The target is a bacterial winged helix-turn-helix transcriptional regulator.

Target sequence: MDSPLHTYKAEFFKTLGHPLRLAILDALRVGPLSVTELQTVTKADQSMLSQHLGRLRHMNFVTPRREGTTIFYQVQDQQVYQFLDLARLIYGRQLKRSEAILSELEQNQ

Starting antibody Fv, numbered sequentially along each chain: VH: QITLKESGPTLVKPTQTLTLTCTVSGFSLTSFEVHWIRQPPGKALEWLGVIWTNGGASYNAAFMSRLTITKDNSKNQVVLTMNNMDPVDTATYYCARANDYGLGLDYWGQGTLVTVSS VL: DIQMTQSPSSLSASVGDRVTITCKASQDIDSFVAWYQQKPGKAPKLLIYDTEKLETGVPDRFSGSGYGTDFTFTISSLQPEDIATYFCQQLNNAPFTFGQGTKLEIK

Here is the predicted structure of the unmutated complex.
């Protein structure tokens, strides 16, 4: 039987494992954005954006707040970006290794 | 302690103007928007309008031609004015505060029943 | 204007039952729904905002879920003090419309 912490951790990583959800988080690095601003930056339609914002909110990656007539989404905990930045370093090394292998194959022809 | 209280006349004649005052305590009108809602006897809640923290207002279009909401931040008062009252406007009138996120009305006044009758 | 269609209009259940009330929005309202309890002669009381966030002091037998247009309010184990009328409200954009209400009774 898995512990409740393992189950939560699995859902945490699953929630981050989608291109649009990652794009939403990247867009929010500069600060809070409205749904309209997120649509513009991510180029997602409203239905797709709403669905993925819901998933991010359910796991507390983002939280909405009203400012006047407009609702803005913001990142709940800025430390998520340190995690995403480390992931970028890891897969960046993997991509450079793959380029080197491909380049080596092309030259041995 | 956060409170809101509606005050004003309980009986209004048709065509007259209704003025209700919502007096708030325990929070600042510069930090929280206040909504007005009414409820006809035995019927659903009906949203009338909101006064935003910056002093602007938004109204339900069905009432926009005869409804004005204003506030005085220093007096802790939000004022609803509704012209040309009709018997169908008989309802309990509430003021309510939005929560910190603006995504729910977390404190309500007790309400005041306004009867519009000859 | 966004219309909130609430169902059922009335509901009768036993103490201990799981109770479910739904609201359907006429257009996408993201997660911006709130749920209220209203007892006769009293002002509404906020139970849940932003679909699933419990207001302070509200028992955890109350919960909410949904996204977009379809929203659900649940009482996991009905208590006698839960007799009331329940309303949903959309807070996406003005006018911030309410559902028609669900009257909950104990049988």
């Amino acid at each position: 039987m898995d512990s409740p912490l393992h189950t939560y951790k699995a859902e945490f990583f699953k929630t981050l494992g989608h291109p649009l959800r990652l794009a939403i988080l990247d867009a929010l690095r500069v600060g809070p954005l409205s749904v309209t601003e997120l649509q513009t930056v991510t180029k997602a339609d409203q239905s797709m954006l709403s669905q993925h914002l819901g998933r991010l909110r359910h796991m507390n990656f983002v939280t909405p707040r009203r400012e006047g007539t407009t609702i803005f989404y913001q990142v709940q905990d800025q430390q998520v970006y340190q995690f995403l930045d480390l992931a970028r370093l890891i897969y960046g090394r993997q991509l450079k290794r793959s380029e080197a292998i491909l380049s080596e194959l092309e030259q041995n022809q | 302690q956060i409170t809101l209280k509606e005050s004003g006349p309980t009986l209004v004649k048709p065509t007259q103007t209704l003025t209700l005052t919502c007096t708030v305590s325990g929070f600042s009108l510069t930090s929280f928007e206040v909504h007005w809602i009414r409820q006809p006897p035995g019927k659903a809640l009906e949203w009338l309008g909101v006064i935003w923290t910056n002093g602007g207002a938004s109204y339900n279009a069905a009432f926009m031609s005869r409804l004005t909401i204003t506030k005085d931040n220093s007096k802790n008062q939000v004022v609803l004015t509704m012209n040309n009252m009709d018997p169908v406007d008989t309802a309990t009138y509430y003021c309510a505060r939005a929560n910190d996120y603006g995504l729910g009305l977390d404190y309500w006044g007790q309400g005041t029943l306004v009867t519009v009758s000859s | 204007d966004i219309q909130m269609t609430q169902s059922p209009s009335s509901l009768s259940a036993s103490v201990g039952d799981r109770v479910t009330i739904t609201c359907k929005a006429s257009q996408d309202i993201d997660s911006f729904v709130a749920w209220y309890q209203q007892k006769p002669g009293k002002a509404p009381k906020l139970l849940i905002y932003d679909t699933e966030k419990l207001e302070t002091g509200v028992p955890d037998r109350f919960s909410g879920s949904g996204y977009g247009t379809d929203f659900t309010f649940t009482i996991s184990s009905l208590q006698p003090e839960d007799i009331a009328t329940y309303f949903c409200q959309q807070l996406n954009n003005a006018p911030f419309t309410f559902g028609q209400g669900t009257k909950l009774e104990i049988k």

Every structure and binding outcome here is predicted by computation, not measured.

The first design makes two substitutions in CDR-H3, heavy-chain Y101L and G102A. Y101 rests against target R65, and both old residues make backbone hydrogen bonds to target R66. The bottom line on this pair is far poorer predicted binding. No reliable pose emerges, and the two effects cannot be separated. The starting antibody remains the working design, the best so far, on which each new variant is built.

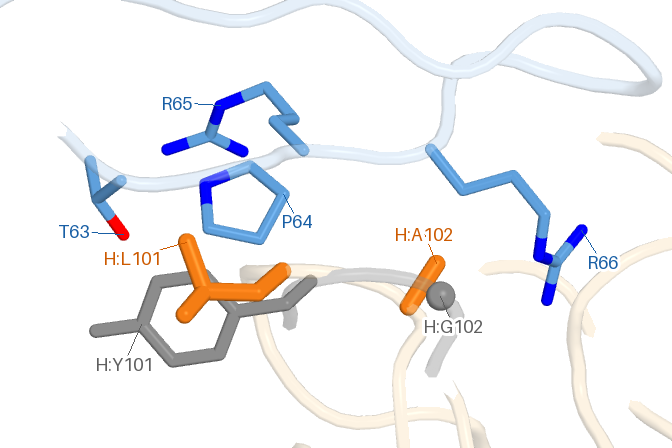
Heavy-chain Y101L and G102A beside target R65 and R66, with old side chains in gray, new ones in orange and target residues in blue. Dashes in these pictures mark polar contacts in a single prediction; the description keeps to bonds found in a majority of the models.

Light-chain F32W changes a CDR-L1 ring that nestles among target P64, I71 and Y73. The modelled interaction loses much of its strength against the working design. The antibody cannot be placed with confidence, which suggests that tryptophan is too large for this spot.

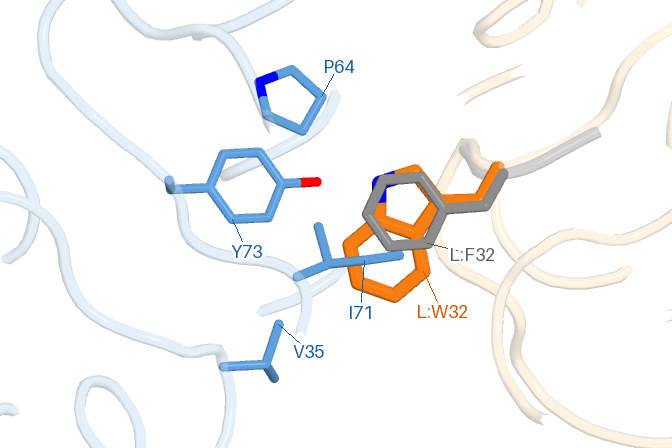
Light-chain F32W, laid onto the earlier pose, near target P64, I71 and Y73.

In CDR-L2, light-chain E52Q and K53R replace a glutamate hydrogen-bonded to target H58 and a lysine that grazes target R57. Together they have little effect on predicted binding. Q52 only brushes R57 and H58, while R53 puts positive charge near R57. Neither appears to add a useful attraction, and neither is kept.

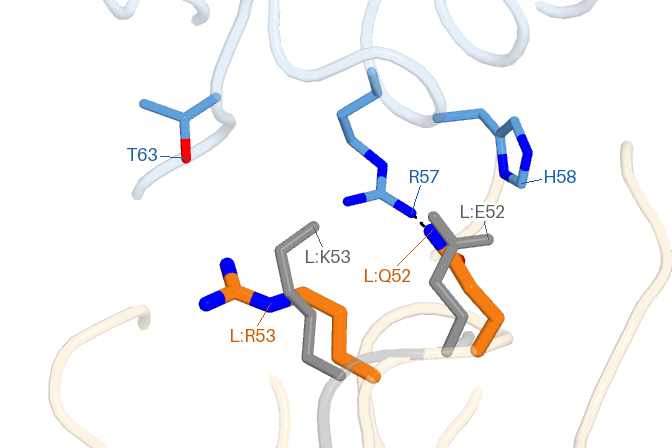
Light-chain E52Q and K53R near target R57 and H58.

Light-chain E52D shortens that same partner of target H58, while light-chain N92L replaces a CDR-L3 residue in faint contact with target R66 and I71. Upon these substitutions, the complex is predicted to form more readily, and this becomes the working design. D52 makes a salt bridge with target R57, and L92 a backbone hydrogen bond to R66. These gains may outweigh the polar contacts that light-chain D30 loses with target R57 and Y73, and light-chain S31 with R57.

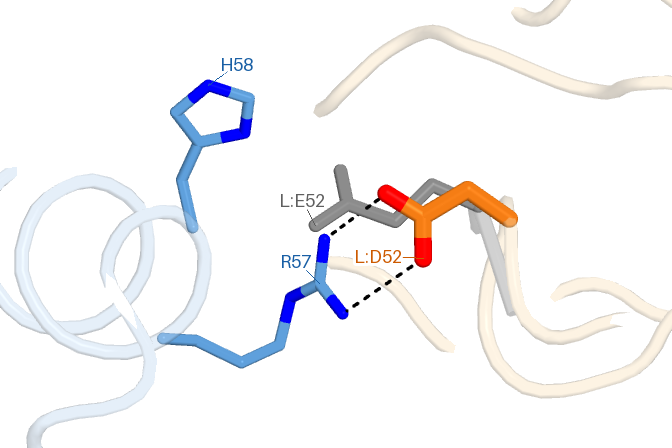
Light-chain E52D beside target R57 and H58.

Heavy-chain E33D in CDR-H1 comes with light-chain L91I in CDR-L3. E33 scarcely reaches target R66, whereas L91 makes a backbone hydrogen bond to it. Evaluated together, they help predicted binding, and both are carried forward. D33 has no stable target contact and I91 keeps the same bond, so the contacts do not explain the gain.

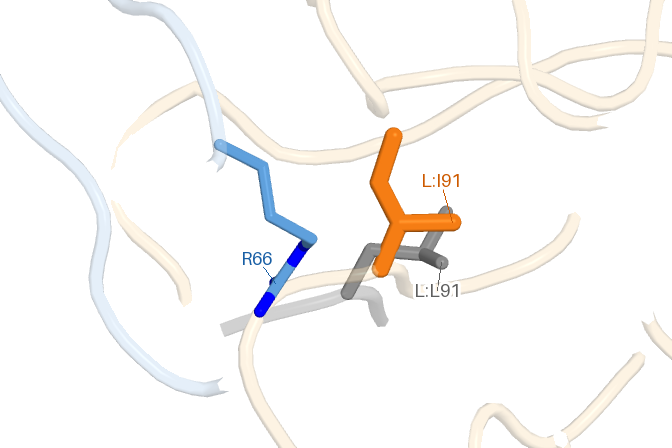
Light-chain L91I beside target R66.

Light-chain S31L enlarges a CDR-L1 serine lying against target R57. This form is predicted to perform worse than the working design. Leucine touches target G54 and R57, but R57 loses its salt bridge with light-chain D52 and its backbone hydrogen bond with light-chain D50. The added bulk probably disturbs the network around the arginine.

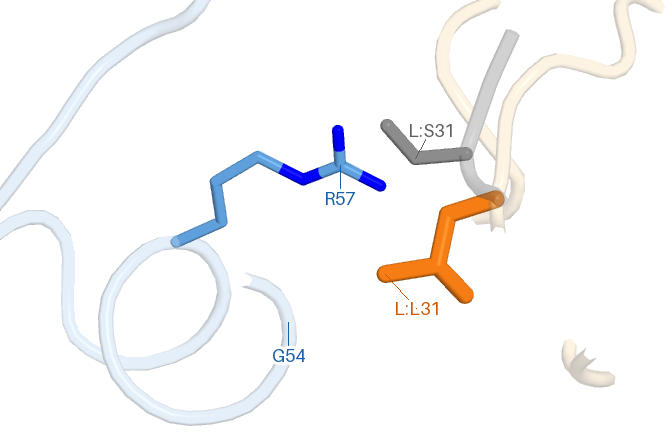
Light-chain S31L beside target G54 and R57.

Heavy-chain D100E lengthens a CDR-H3 residue with a backbone hydrogen bond to target R65, and light-chain D52I replaces an acid paired with target R57. The bottom line is poorer predicted binding. E100 keeps its bond and adds a salt bridge with R65, but I52 merely skims target H58. The new ion pair may not repay the one given up at R57.

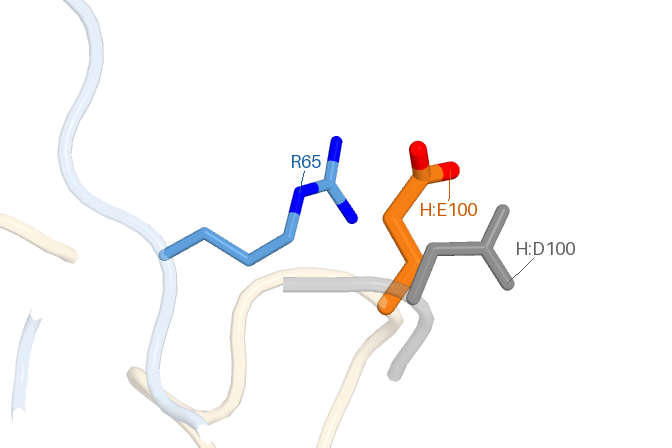
Heavy-chain D100E beside target R65.

Light-chain L92N restores the original asparagine where leucine makes a backbone hydrogen bond to target R66. The computed interaction loses a great deal of strength against the working design. The bond survives, so it cannot explain the difference. This single substitution shows that leucine matters to the prediction, perhaps through its effect on the shape of the loop.

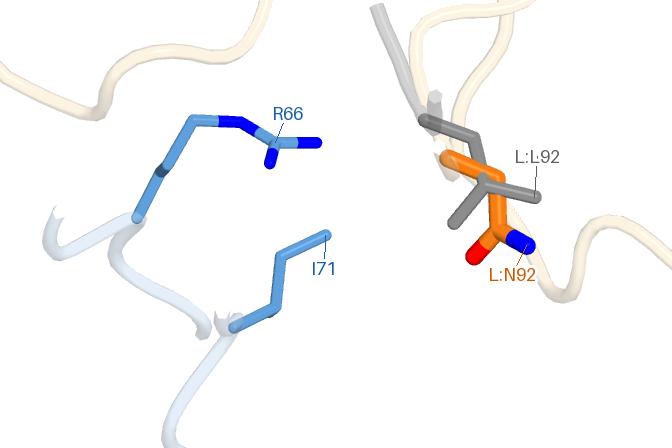
Light-chain L92N near target R66 and I71.

Heavy-chain Y101F accompanies light-chain L92R. The tyrosine leans on target R65, and both old residues make backbone hydrogen bonds to target R66. The pair leaves predicted binding about the same and is not adopted. All those contacts persist, suggesting that the tyrosine hydroxyl is dispensable and that light-chain position 92 need not be strictly hydrophobic.

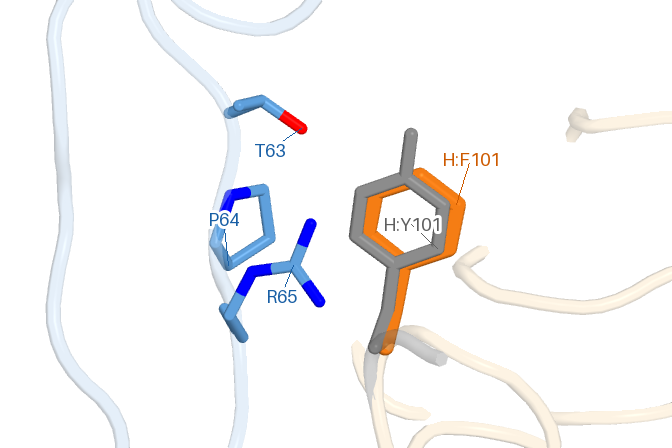
Heavy-chain Y101F near target T63, P64 and R65.

Heavy-chain S58F alters a CDR-H2 serine in marginal contact with target T69. Upon this substitution, the complex is expected to form far less readily. Phenylalanine finds no lasting partner on the target. The contacts leave the loss unexplained, though a large ring might disturb the neighbouring antibody structure.

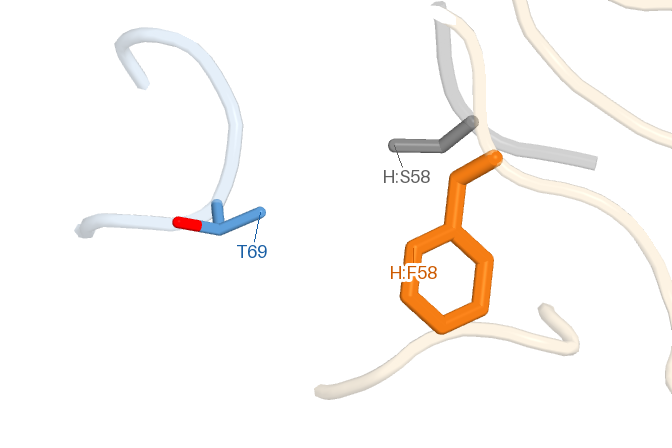
Heavy-chain S58F near target T69.

Heavy-chain D100E now comes with light-chain K53S. D100 has its backbone bond to target R65, while K53 hydrogen-bonds to target N60 and lies near the like charge of target R57. In the prediction, this combination hurts binding. The antibody takes a different pose, with E100 bonding to R57 and S53 to target H58. Removing an apparent repulsion is thus no guarantee of a gain, although either substitution could be responsible.

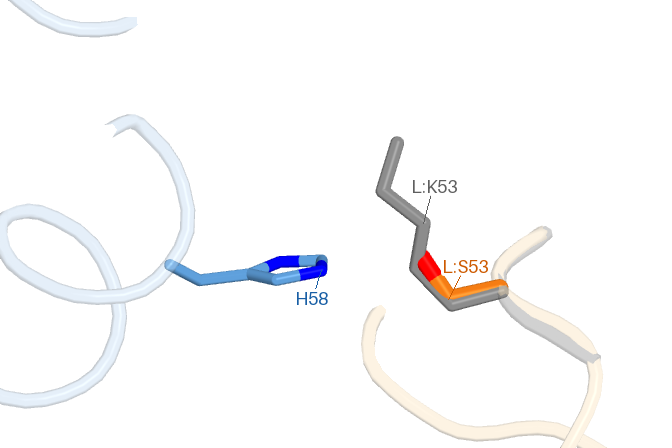
Light-chain K53S near target H58, with the old binder laid onto the new pose.

Light-chain S31D and D52E change two neighbours of target R57, the serine resting on it and an aspartate salt-bridged to it. Against the target, this form is predicted to perform far worse than the working design. In an altered pose, D31 pairs with target R55 and E52 sits near the like-charged target E11. The added charge and longer reach may fit poorly around R57.

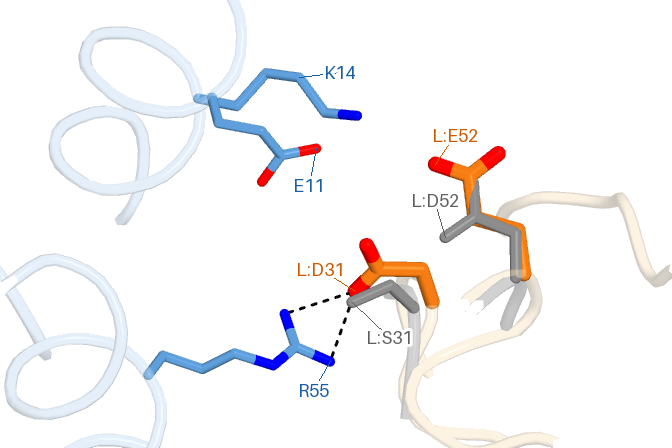
Light-chain S31D and D52E near target E11, K14 and R55, with the old binder laid onto the new pose.

Heavy-chain S58Y replaces the serine at the edge of target T69, and light-chain D52N neutralizes an acid paired with target R57. The bottom line here is much poorer predicted binding. Y58 makes no consistent target contact, and N52 holds R57 by a hydrogen bond in place of the salt bridge. The lost charge may contribute, but S58F suggests that the ring alone could be costly.

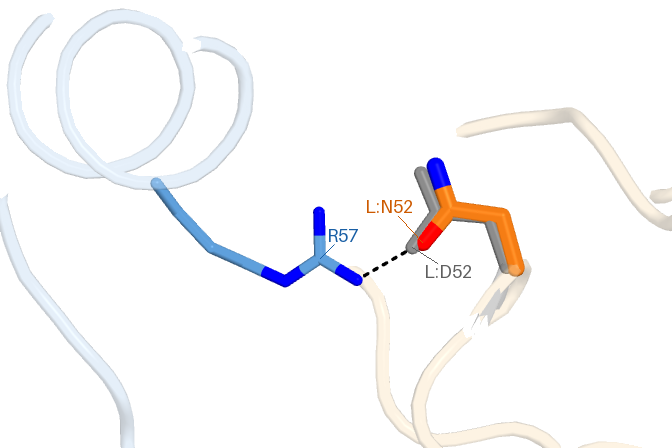
Light-chain D52N beside target R57.

Light-chain D30E extends a CDR-L1 aspartate that, in the working design, hydrogen-bonds to target S50. The modelled interaction loses strength. The pose changes, and E30 forms salt bridges with target R21 and R55. The longer acid may draw the antibody toward a competing basic patch where the overall fit is poorer.

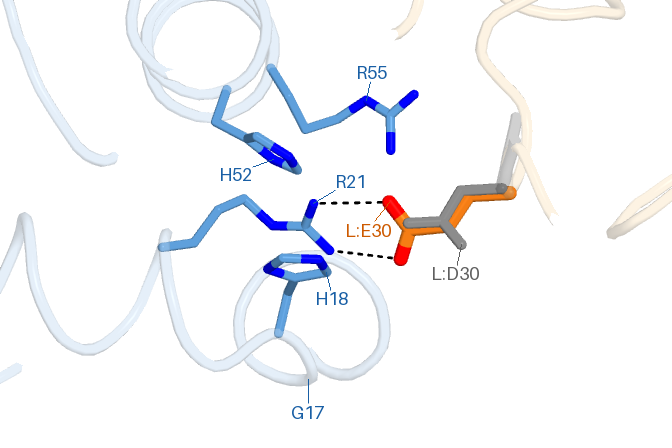
Light-chain D30E near target R21 and R55, with the old binder laid onto the new pose.

Light-chain S31D and K53Y replace the serine against target R57 and the lysine bonded to target N60. They greatly weaken predicted binding. The antibody again sits differently: D31 pairs with target K14 and R55, while Y53 hydrogen-bonds to target E11 and lies against target H58. Both designs containing D31 pair it with R55, hinting that an acid here encourages the move.

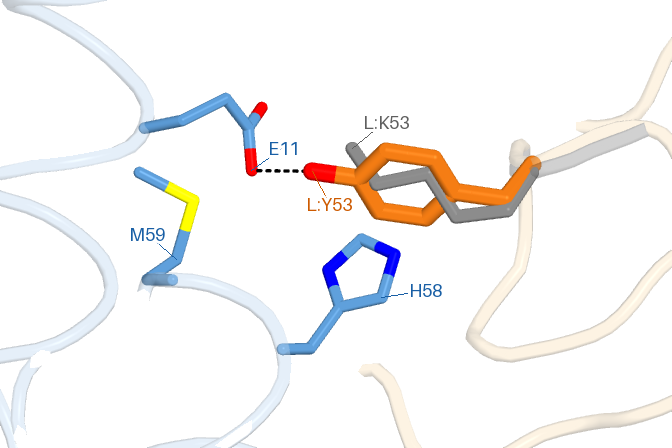
Light-chain K53Y near target E11, H58 and M59, with the old binder laid onto the new pose.

Heavy-chain D100N and G102F alter residues with backbone hydrogen bonds to target R65 and R66, respectively. With these substitutions, the complex is predicted to form much less readily. There is no dependable pose to inspect, but a ring in place of glycine could plausibly crowd the loop.

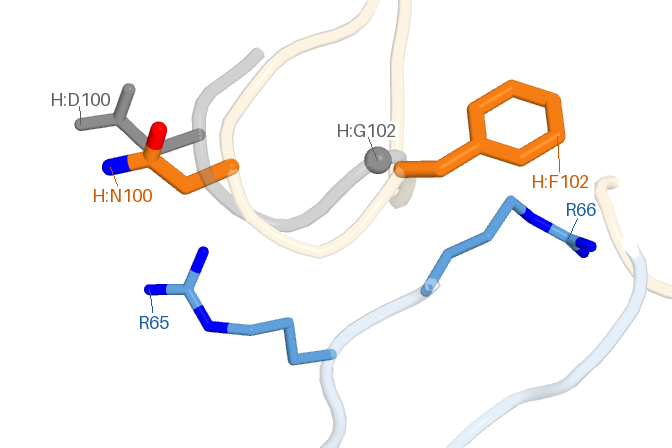
Heavy-chain D100N and G102F, laid onto the earlier pose, near target R65 and R66.

Light-chain D30S puts a small neutral residue where aspartate hydrogen-bonds to target S50. On evaluation, it helps predicted binding and joins the working design. Serine hardly touches S50, so no added contact accounts for the gain. Given the behaviour of D30E, removing the charge may make competing poses less attractive.

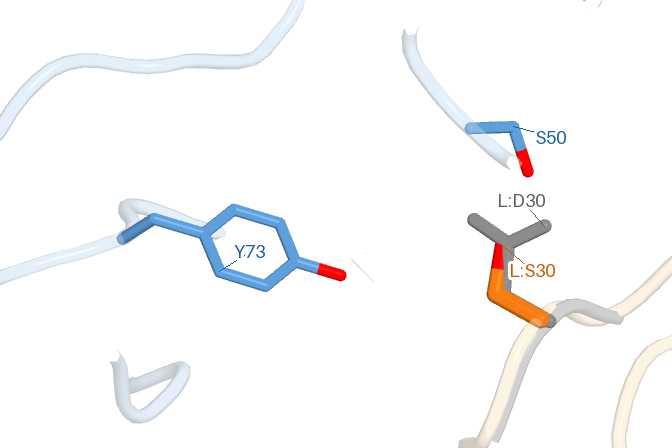
Light-chain D30S near target S50 and Y73.

Heavy-chain G102S adds a small side chain to the glycine whose backbone bonds to target R66. This form is predicted to perform far worse than the working design, and it yields no trustworthy pose. As with the designs carrying alanine or phenylalanine here, the likely reason is that the loop needs glycine's small size or backbone freedom.

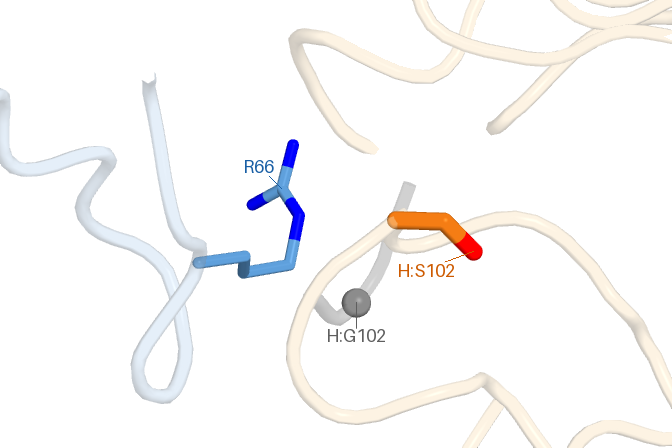
Heavy-chain G102S, laid onto the earlier pose, beside target R66.

The best design overall carries heavy-chain E33D and light-chain D30S, E52D, L91I and N92L. Its modelled interface is confident, and it is predicted to bind far better than the start.

Final sequence: VH: QITLKESGPTLVKPTQTLTLTCTVSGFSLTSFDVHWIRQPPGKALEWLGVIWTNGGASYNAAFMSRLTITKDNSKNQVVLTMNNMDPVDTATYYCARANDYGLGLDYWGQGTLVTVSS VL: DIQMTQSPSSLSASVGDRVTITCKASQDISSFVAWYQQKPGKAPKLLIYDTDKLETGVPDRFSGSGYGTDFTFTISSLQPEDIATYFCQQILNAPFTFGQGTKLEIK

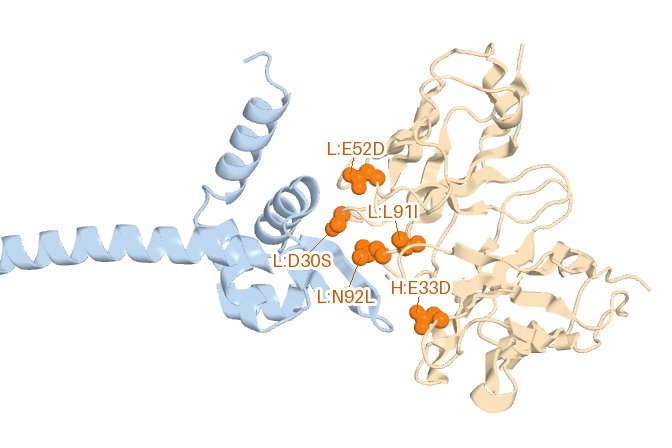
The whole final complex, with the target in pale blue, the binder in pale orange and side chains that differ from the start as orange spheres.

The predictions favor a binder that holds the target strand at R65 and R66 through backbone hydrogen bonds, made by heavy-chain positions 100 to 102 and light-chain positions 91 and 92. Side chains still matter there. The heavy chain does best with glycine at 102 and appears to accept tyrosine or phenylalanine at 101, while light-chain 92 strongly prefers leucine to asparagine and may tolerate arginine. Aromatic packing surrounds these bonds: heavy-chain W52 and light-chain F96 meet target R66, and light-chain F32 covers target P64 and I71.

On the target helix, the predictions favor short acids at light-chain 50 and 52 to pair with R57, with serine at light-chain 31 and a small neutral residue at light-chain 30. Light-chain Y67, in the framework, adds contacts with target S50 and G54. The predictions disfavor tryptophan at light-chain 32, aromatic rings at heavy-chain 58, bulk at light-chain 31 and acids at light-chain 30 or 31. A new salt bridge to this target appears to be worth little if it comes at the cost of the pose that engages R57 and R66 together.